# Fitting a helical minibinder to a NUDIX hydrolase

This site on a NUDIX family hydrolase from Holdemania poses two chemical problems at once. One part is crowded with acidic side chains, which are costly to take out of water unless they find polar partners. The other exposes aliphatic and aromatic groups along strands and loops. A 77-residue minibinder has to meet both surfaces with a pair of helices.

The target sequence, possibly one domain of the protein: MKLIRKKRRSVLKNPWIQIFQDEAEYPDGRKLSYTVLHYPHPSAGMVVENARGQILLIRSWRYPTGKEGWEIPAGSAESGETPCSAAIREVVEETGIETQATELLCQFYPSNGMSDQLVYVYAGTAKSENITIDPDEVEEAAWFDQESVLRMLKAGMIPCGISQLGLRTWFMKK

The starting binder: NGLTEAQRKRRKRRRAKERFFQNADALFVQHMQKVAAVEAAGGPDAEEQAEQLLEELVRQVDAEYQKYEAEVAEINK

Computed backbone of the complex, before any changes:
């Protein structure tokens, strides 16, 4: 049963998000209010493979979980930037690795009950293997062989949902 | 190490933006939980309470945005 928006108020807007307060109704006349988090820009990430068949991951500590986690490089697109260009740029910014995208692996809404954030994950190949990080900003970045990545997925070492979906899709296409 | 000044500034701006998104997402989730509790409890003040929660969310998210703007301004110096 589809909700019909009757009113929308913009209650906050900045370059990165907008918050709406909507008044909506079901076809049977039941009413509800929705607070909507709008993302004007998509996010993008990349599963990067090098010439040796290894996969690039970055290490992050996530405060809400209190755990270290490995992730694919990803971030939000800038104004006017395509998701593919954003994925390539995010890999360079996090790891110094230049890449070429080879295909779109998946496109999805990570929290479609709360927001319209859209995420794109690409497969790509590295043009070099030399990782450059800022140790004050990034915990670690490294190349992992594919068997290690599969074990890491099973062991809960890759808790990021974008990374799990991207990596699992990448492995499914083999 | 090996980064140009421009590359270093770009990475810092990226992280400030990411922190803003993380904090805004957390505030939004908390807001939805508070509104759900108010709606579940019901009563004559439920709509007024929900509006007060919305105003609080807006203030909190705007404060996170102002922190982001201040960080970027400092980075760009």
């Amino acid at each position: 049963m589809k909700l019909i928006r009757k009113k929308r108020r913009s209650v906050l807007k900045n370059p990165w998000i907008q918050i709406f307060q909507d008044e909506a109704e079901y076809p049977d006349g039941r009413k509800l209010s929705y607070t909507v988090l709008h993302y004007p820009h998509p996010s993008a990430g990349m599963v990067v493979e090098n010439a040796r068949g290894q996969i690039l991951l970055i290490r992050s500590w996530r405060y809400p979980t209190g755990k270290e986690g490995w992730e694919i490089p990803a971030g939000s697109a800038e104004s006017g930037e395509t998701p593919c260009s954003a994925a390539i740029r995010e890999v360079v910014e996090e790891t110094g690795i230049e890449t070429q995208a080879t295909e779109l692996l998946c496109q999805f809404y990570p929290s479609n009950g709360m927001s319209d954030q859209l995420v794109y994950v690409y497969a790509g190949t590295a043009k070099s293997e030399n990782i450059t990080i800022d140790p004050d900003e990034v915990e670690e970045a490294a190349w992992f062989d594919q068997e290690s990545v599969l074990r890491m997925l099973k062991a809960g070492m890759i808790p990021c949902g974008i990374s799990q979906l991207g990596l699992r899709t990448w492995f499914m296409k083999k | 190490n090996g980064l140009t000044e421009a590359q270093r500034k770009r990475r810092k701006r990226r992280r400030a933006k990411e922190r803003f998104f993380q904090n805004a997402d957390a505030l939004f989730v908390q807001h939805m939980q508070k509104v759900a509790a108010v709606e579940a409890a019901g009563g004559p003040d439920a709509e007024e309470q929900a509006e007060q929660l919305l105003e609080e969310l807006v203030r909190q998210v705007d404060a996170e945005y102002q922190k982001y703007e201040a960080e970027v301004a400092e980075i760009n110096k």

In the starting design, the early turns of helix 1 face target E90, E93, E94 and the loop carrying D134 and E137. Its middle passes target W16, while its later turns join helix 2 against the target's strands. All structures here are computational predictions, and every effect is calculated from the modelled interface rather than measured.

Mutations are always in the binder. Each trial is compared with the parent, the best design up to that point.

## Helix 1, from target M114 to the acidic loop

Trial 1, M32→Q, leaves predicted affinity about the same. Binder M32 rests against target M114, whereas the more polar glutamine only grazes it and G113. Binder V29 also loses M114, and binder R8 its salt bridge to target D134. These contacts appear to contribute little, and the parent stays.

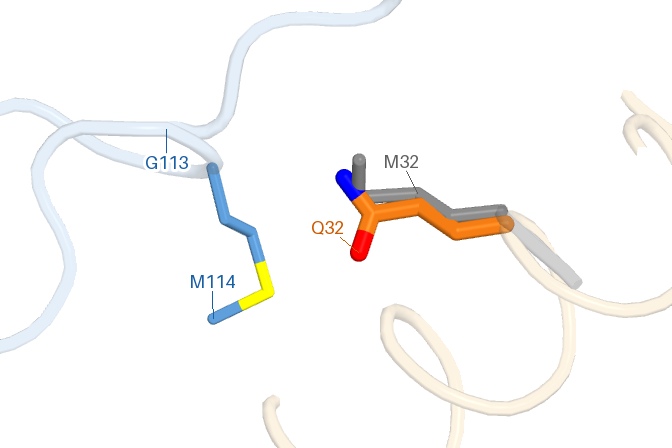
M32→Q beside target G113 and M114, with the old side chain gray, the new one orange and target residues blue. Throughout, dashed lines are the polar contacts of just the one model drawn; the discussion ignores those that don't recur across predictions.

With K17→Y + F20→I in trial 2, predicted affinity decreases sharply. Both original residues lie against target W16. Tyrosine keeps that contact and reaches target H41, but lacks the lysine's hydrogen bond to target S76. Isoleucine retains target I17 while losing W16. Binder R14 also loses its salt bridge to target E94, though binder R11 gains others. Losing the charge at 17 or the broad ring at 20 could explain the result, but the trial cannot separate them.

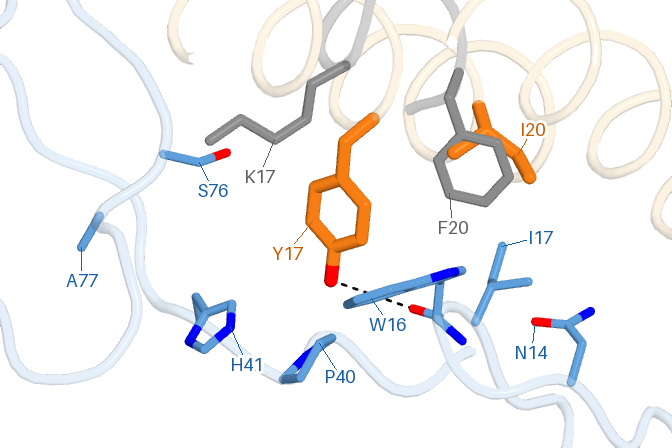
K17→Y + F20→I among target W16, I17, H41 and S76.

Trial 3 makes K12→R, and predicted affinity holds steady. The lysine only brushes target E137, and arginine finds no lasting partner, so there is little to gain or lose. Binder R8 again gives up target D134 without evident cost.

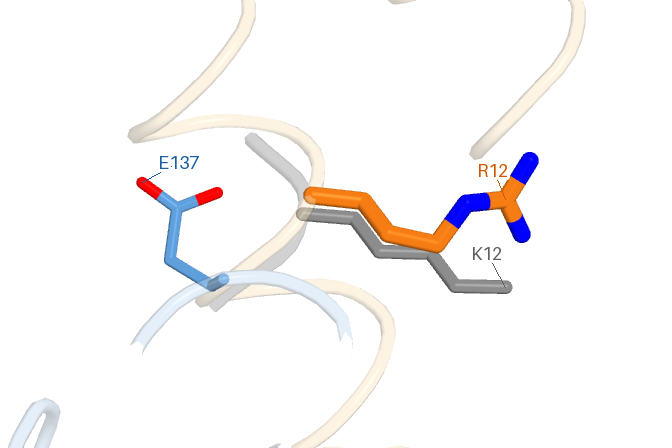
K12→R near target E137.

## The strand surface and the acidic patch

F28→M + L54→A + Y68→Q decreases predicted affinity in trial 4. Methionine preserves the phenylalanine's contacts with target T35, L37 and M114 but misses V36. Alanine is too short to cover target V11 and Q21 as leucine does. Glutamine, like tyrosine, touches and hydrogen-bonds to target W16. Reduced nonpolar coverage of the strands is a plausible cause, although no single mutation can be blamed.

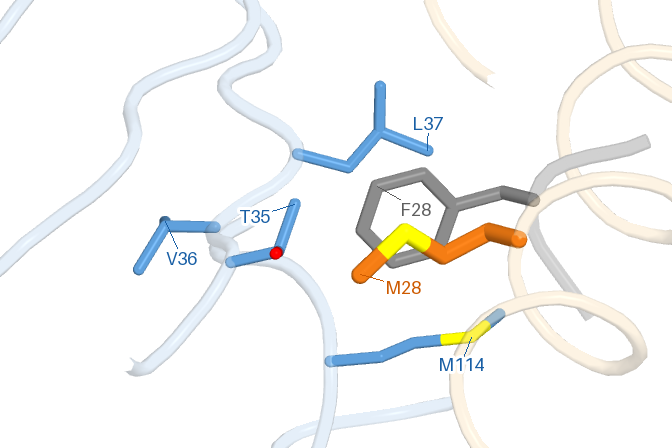
F28→M against target T35, V36, L37 and M114.

In trial 5, R15→K has no appreciable effect on predicted affinity. Lysine still lies against target E137 and hydrogen-bonds to its backbone, but the arginine's salt bridges to target E94 and E137 disappear. Charged groups must shed water to pair, so these bridges may bring little net benefit.

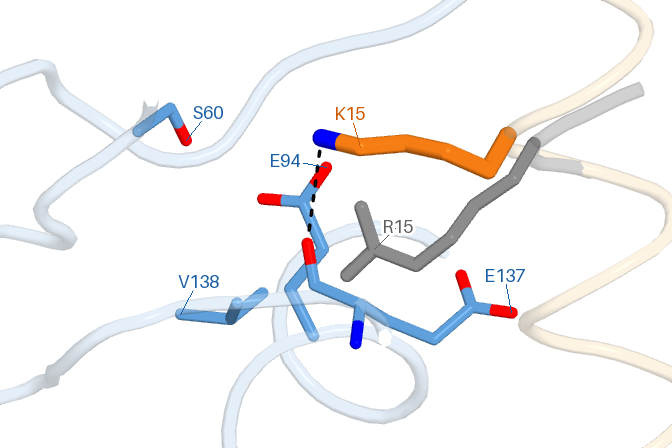
R15→K with target S60, E94, E137 and V138.

Trial 6 combines K17→S + L54→S and produces a large decrease in predicted affinity. Binder S17 still touches target W16 but loses the hydrogen bond to S76. Binder S54 loses target V11 and only skims Q21 and T35. Elsewhere, binder R11 loses its bond to the target T132 backbone. Serine probably lacks the reach for these positions, and its hydroxyl is a poor substitute for leucine's nonpolar surface.

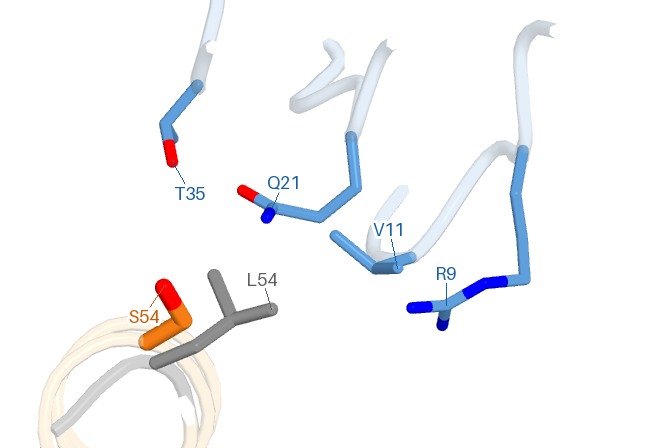
L54→S facing target R9, V11, Q21 and T35.

Trial 7 introduces R15→A + D62→E, and predicted affinity increases. Alanine keeps contact with target E137 while giving up the arginine's polar bonds, further suggesting that they are dispensable. Position 62 scarcely reaches target L12 before or after. Nearby, binder K12 gains salt bridges to target D134 and D136, and binder R11 adds a hydrogen bond to target T132. A smaller residue at 15 may let its neighbours settle against the loop, but neither mutation is isolated. Both pass into the new parent.

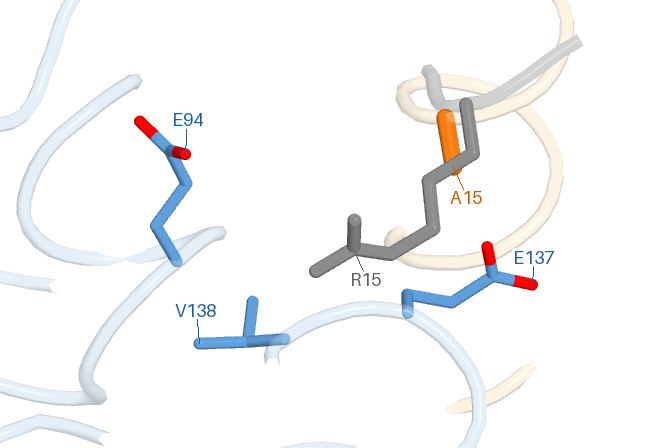
R15→A beside target E94, E137 and V138.

After L54→F in trial 8, predicted affinity decreases steeply. The ring keeps leucine's contacts with target V11 and Q21 and adds I19 and T35. However, binder F28 loses target T35 and V36, and binder H31 no longer rests on T35. The larger side chain seems to crowd helix 1 off the strands: one residue can gain contacts at its neighbours' expense.

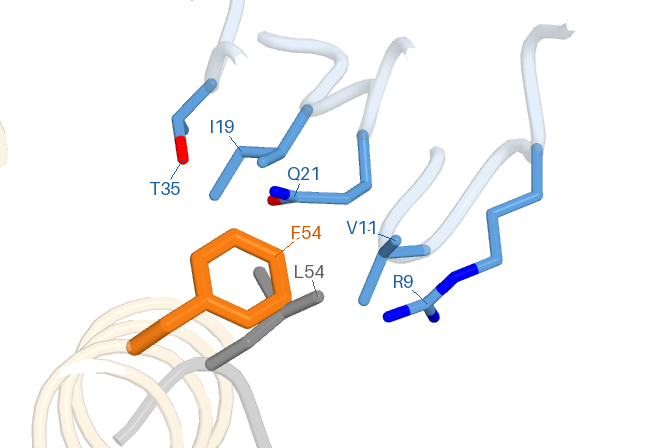
L54→F among target V11, I19, Q21 and T35.

## Around target W16 and the glutamate cluster

Trial 9, K17→S + E62→D, decreases predicted affinity. In this parent, binder K17 lies along target W16, hydrogen-bonds to the S76 backbone and pairs with E78, despite the like charge of target R89 nearby. Serine keeps only W16. Position 62 remains at the fringe of target L12, while binder R11 and K12 lose some bonds to the acidic loop. The shortened residue at 17 is the more visible explanation, though the reversion at 62 may contribute.

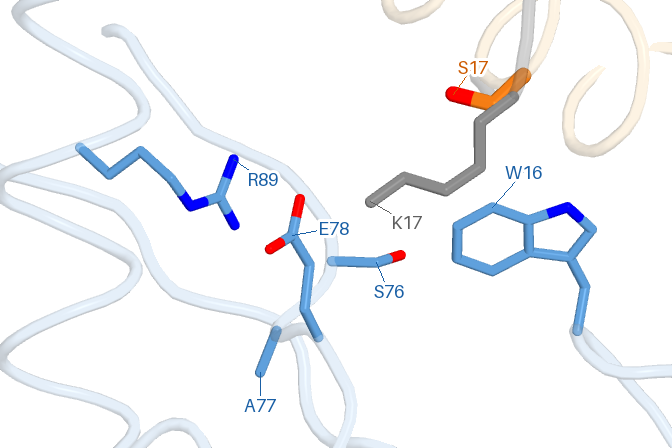
K17→S near target W16, S76, E78 and R89.

A15→R + K17→R + F21→L, in trial 10, leaves predicted affinity essentially unchanged. Binder R15 pairs with target D134 as binder K12 loses that partner. Binder R17 keeps target W16 and E78 and adds a salt bridge to E90, consistent with a long, positive side chain suiting this spot. Leucine at 21 retains target W16 but loses I17, Y39 and S76. Gains and losses may cancel, and none of these mutations is kept.

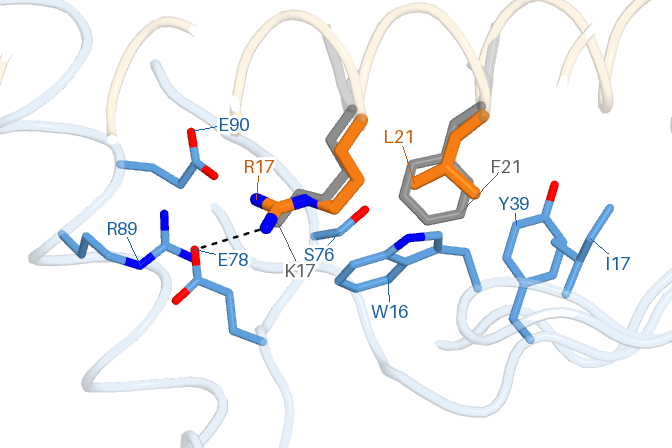
K17→R + F21→L with target W16, I17, Y39, S76, E78 and E90.

For R11→A + R19→K + E62→L in trial 11, the decrease in predicted affinity is large. The variant cannot be placed reliably on the target, so its contacts are unknown. In the parent, binder R11 hydrogen-bonds to the backbones of target V92, E93 and T132, and binder R19 pairs with target E137. Alanine's methyl group cannot donate such bonds, making the loss of R11 the leading suspect, without clearing the other mutations.

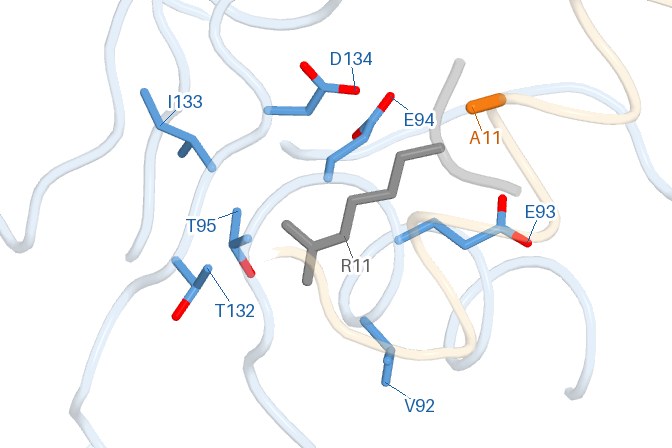
R11→A with target V92, E93, E94, T132 and D134.

## From the strands to target E90 and R62

Trial 12 brings D25→Q + F28→Q + V58→D, and predicted affinity decreases greatly. The binder adopts a different pose, in which neither glutamine holds a target contact. Binder D25 is marginal in the parent, but F28 covers target T35, V36, L37 and M114, and binder V58 covers target V11 and L12. The new aspartate merely grazes target S10. Polar groups facing this largely nonpolar surface probably make the original pose unfavorable.

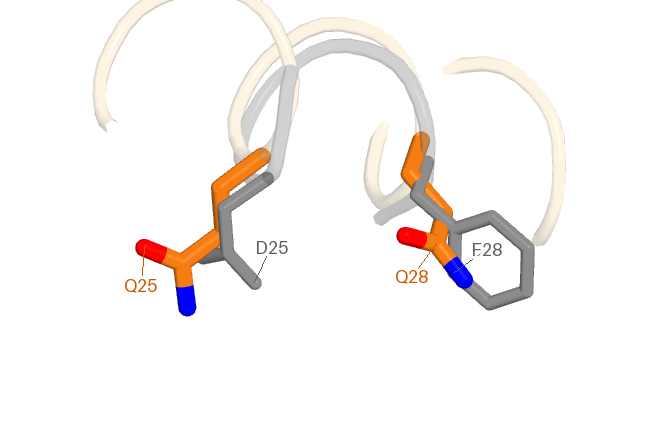
F28→Q + D25→Q, with the old binder laid onto the new pose and no target residue close enough to draw.

When trial 13 makes R14→K + Y68→W, predicted affinity decreases. Lysine keeps the salt bridges to target E90 and E94 and the bond to the A74 backbone, but loses close packing with E93 and E94. Tryptophan touches target W16 without the tyrosine's hydrogen bond. Binder R11 also loses its bond to the target V92 backbone. Even these conservative swaps remove features that may matter: arginine's flat guanidinium group and tyrosine's hydroxyl.

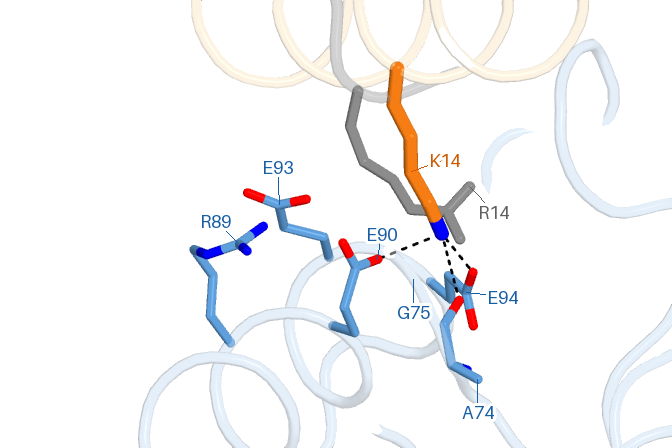
R14→K among target A74, E90, E93 and E94.

Q22→D increases predicted affinity in trial 14. Glutamine hardly reaches target R62, whereas aspartate forms a salt bridge with it and sits against target P64. Binder K17 loses its bridge to target E78 along the way. Because the mutation stands alone, it earns the credit, most likely by matching a positive charge beside an otherwise acidic region. Binder D22 joins the parent.

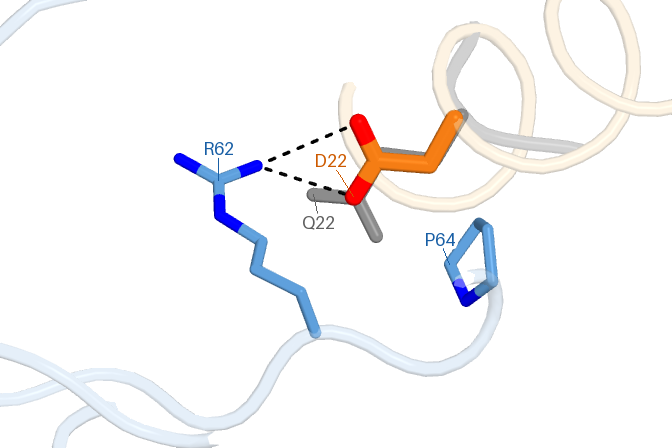
Q22→D beside target R62 and P64.

## The acidic loop, the outer surface and target T35 to Y39

Trial 15 tests K12→G + D25→A + E48→Q, with little change in predicted affinity. Glycine removes the salt bridges to target D134, D136 and E137, and alanine removes a hydrogen bond to target Y39. Position 48 has no stable target contact in either form. These polar bonds look expendable, which cautions against attributing trial 7 to the bridges of binder K12. The parent is retained.

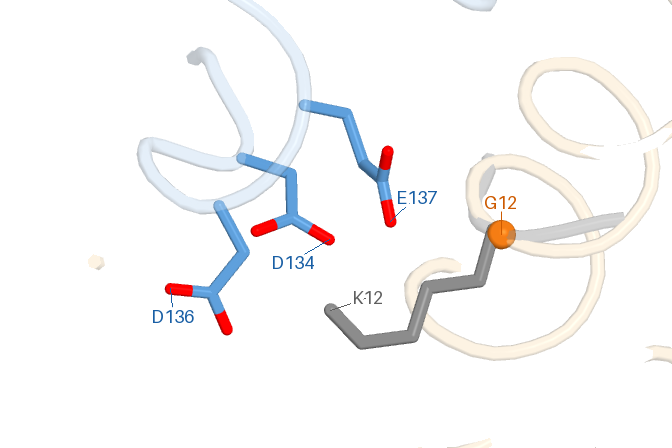
K12→G near target D134, D136 and E137.

With A6→E + E39→N + E55→Q in trial 16, predicted affinity stays level. None of these positions engages the target steadily before or after, which probably explains why their charges matter little. Binder H31 gains a hydrogen bond to target T35 without clear benefit, and the mutations are not carried forward.

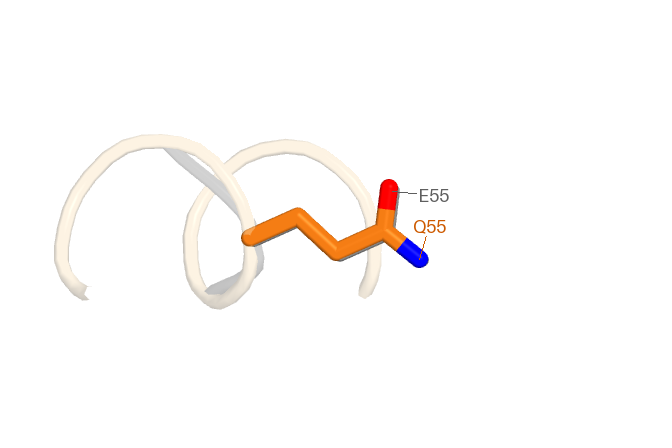
E55→Q, with no target residue close enough to draw.

In trial 17, F21→L + D25→A + H31→Y increases predicted affinity. Tyrosine keeps the histidine's contact with target T35 and adds a hydrogen bond to it. Leucine again retains only target W16, while binder F20 gains target N14. Alanine gives up the bond to target Y39. Since F21→L and D25→A each appear in earlier neutral combinations, H31→Y is a tempting explanation. Yet a bond to target T35 brings no clear gain in trial 16, so the contacts do not settle the cause. All three mutations are kept.

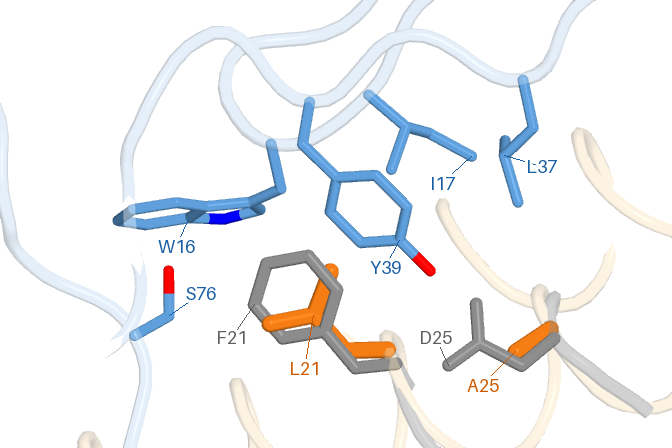
F21→L + D25→A with target W16, I17, L37, Y39 and S76.

## The whole interface

The best design comes from trial 17 and carries R15→A + F21→L + Q22→D + D25→A + H31→Y + D62→E. Its predicted affinity is far higher than that of the starting binder, and its interface is modelled with confidence.

The final sequence: NGLTEAQRKRRKRRAAKERFLDNAAALFVQYMQKVAAVEAAGGPDAEEQAEQLLEELVRQVEAEYQKYEAEVAEINK

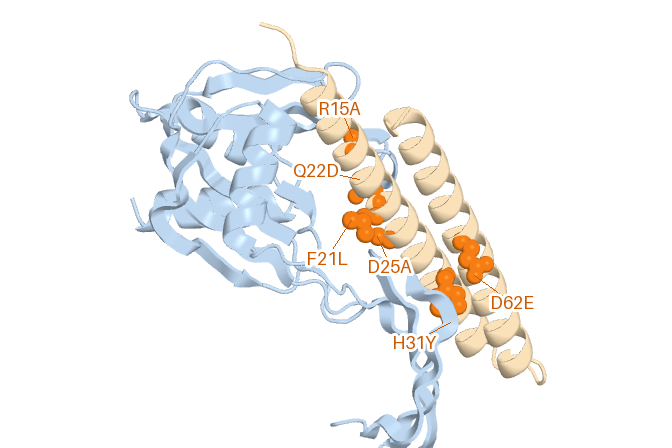
The final complex, with the target pale blue, the binder pale orange and side chains that differ from the start as orange spheres.

At the acidic patch, the predictions favor arginine at binder positions 11 and 14, the first bonding to the target backbone and the second lying among target E90, E93 and E94. Extra positive charge is not automatically useful: alanine serves at 15, and the salt bridges from 12 appear optional. The clearest single gain is aspartate at 22, opposite target R62.

Around target W16, they favor a long, positive side chain at binder position 17, phenylalanine at 20 and tyrosine at 68, with leucine sufficient at 21. Along the strands, they favor nonpolar binder F28, L54 and V58, accompanied by Y31 against target T35. Most of these preferences are inferred from combined mutations.

The changes to avoid, on these predictions, are shortening binder residues 11 or 17, placing small or polar groups at the nonpolar strand contacts, and enlarging position 54 to phenylalanine, where leucine appears to fill the space without displacing its neighbours.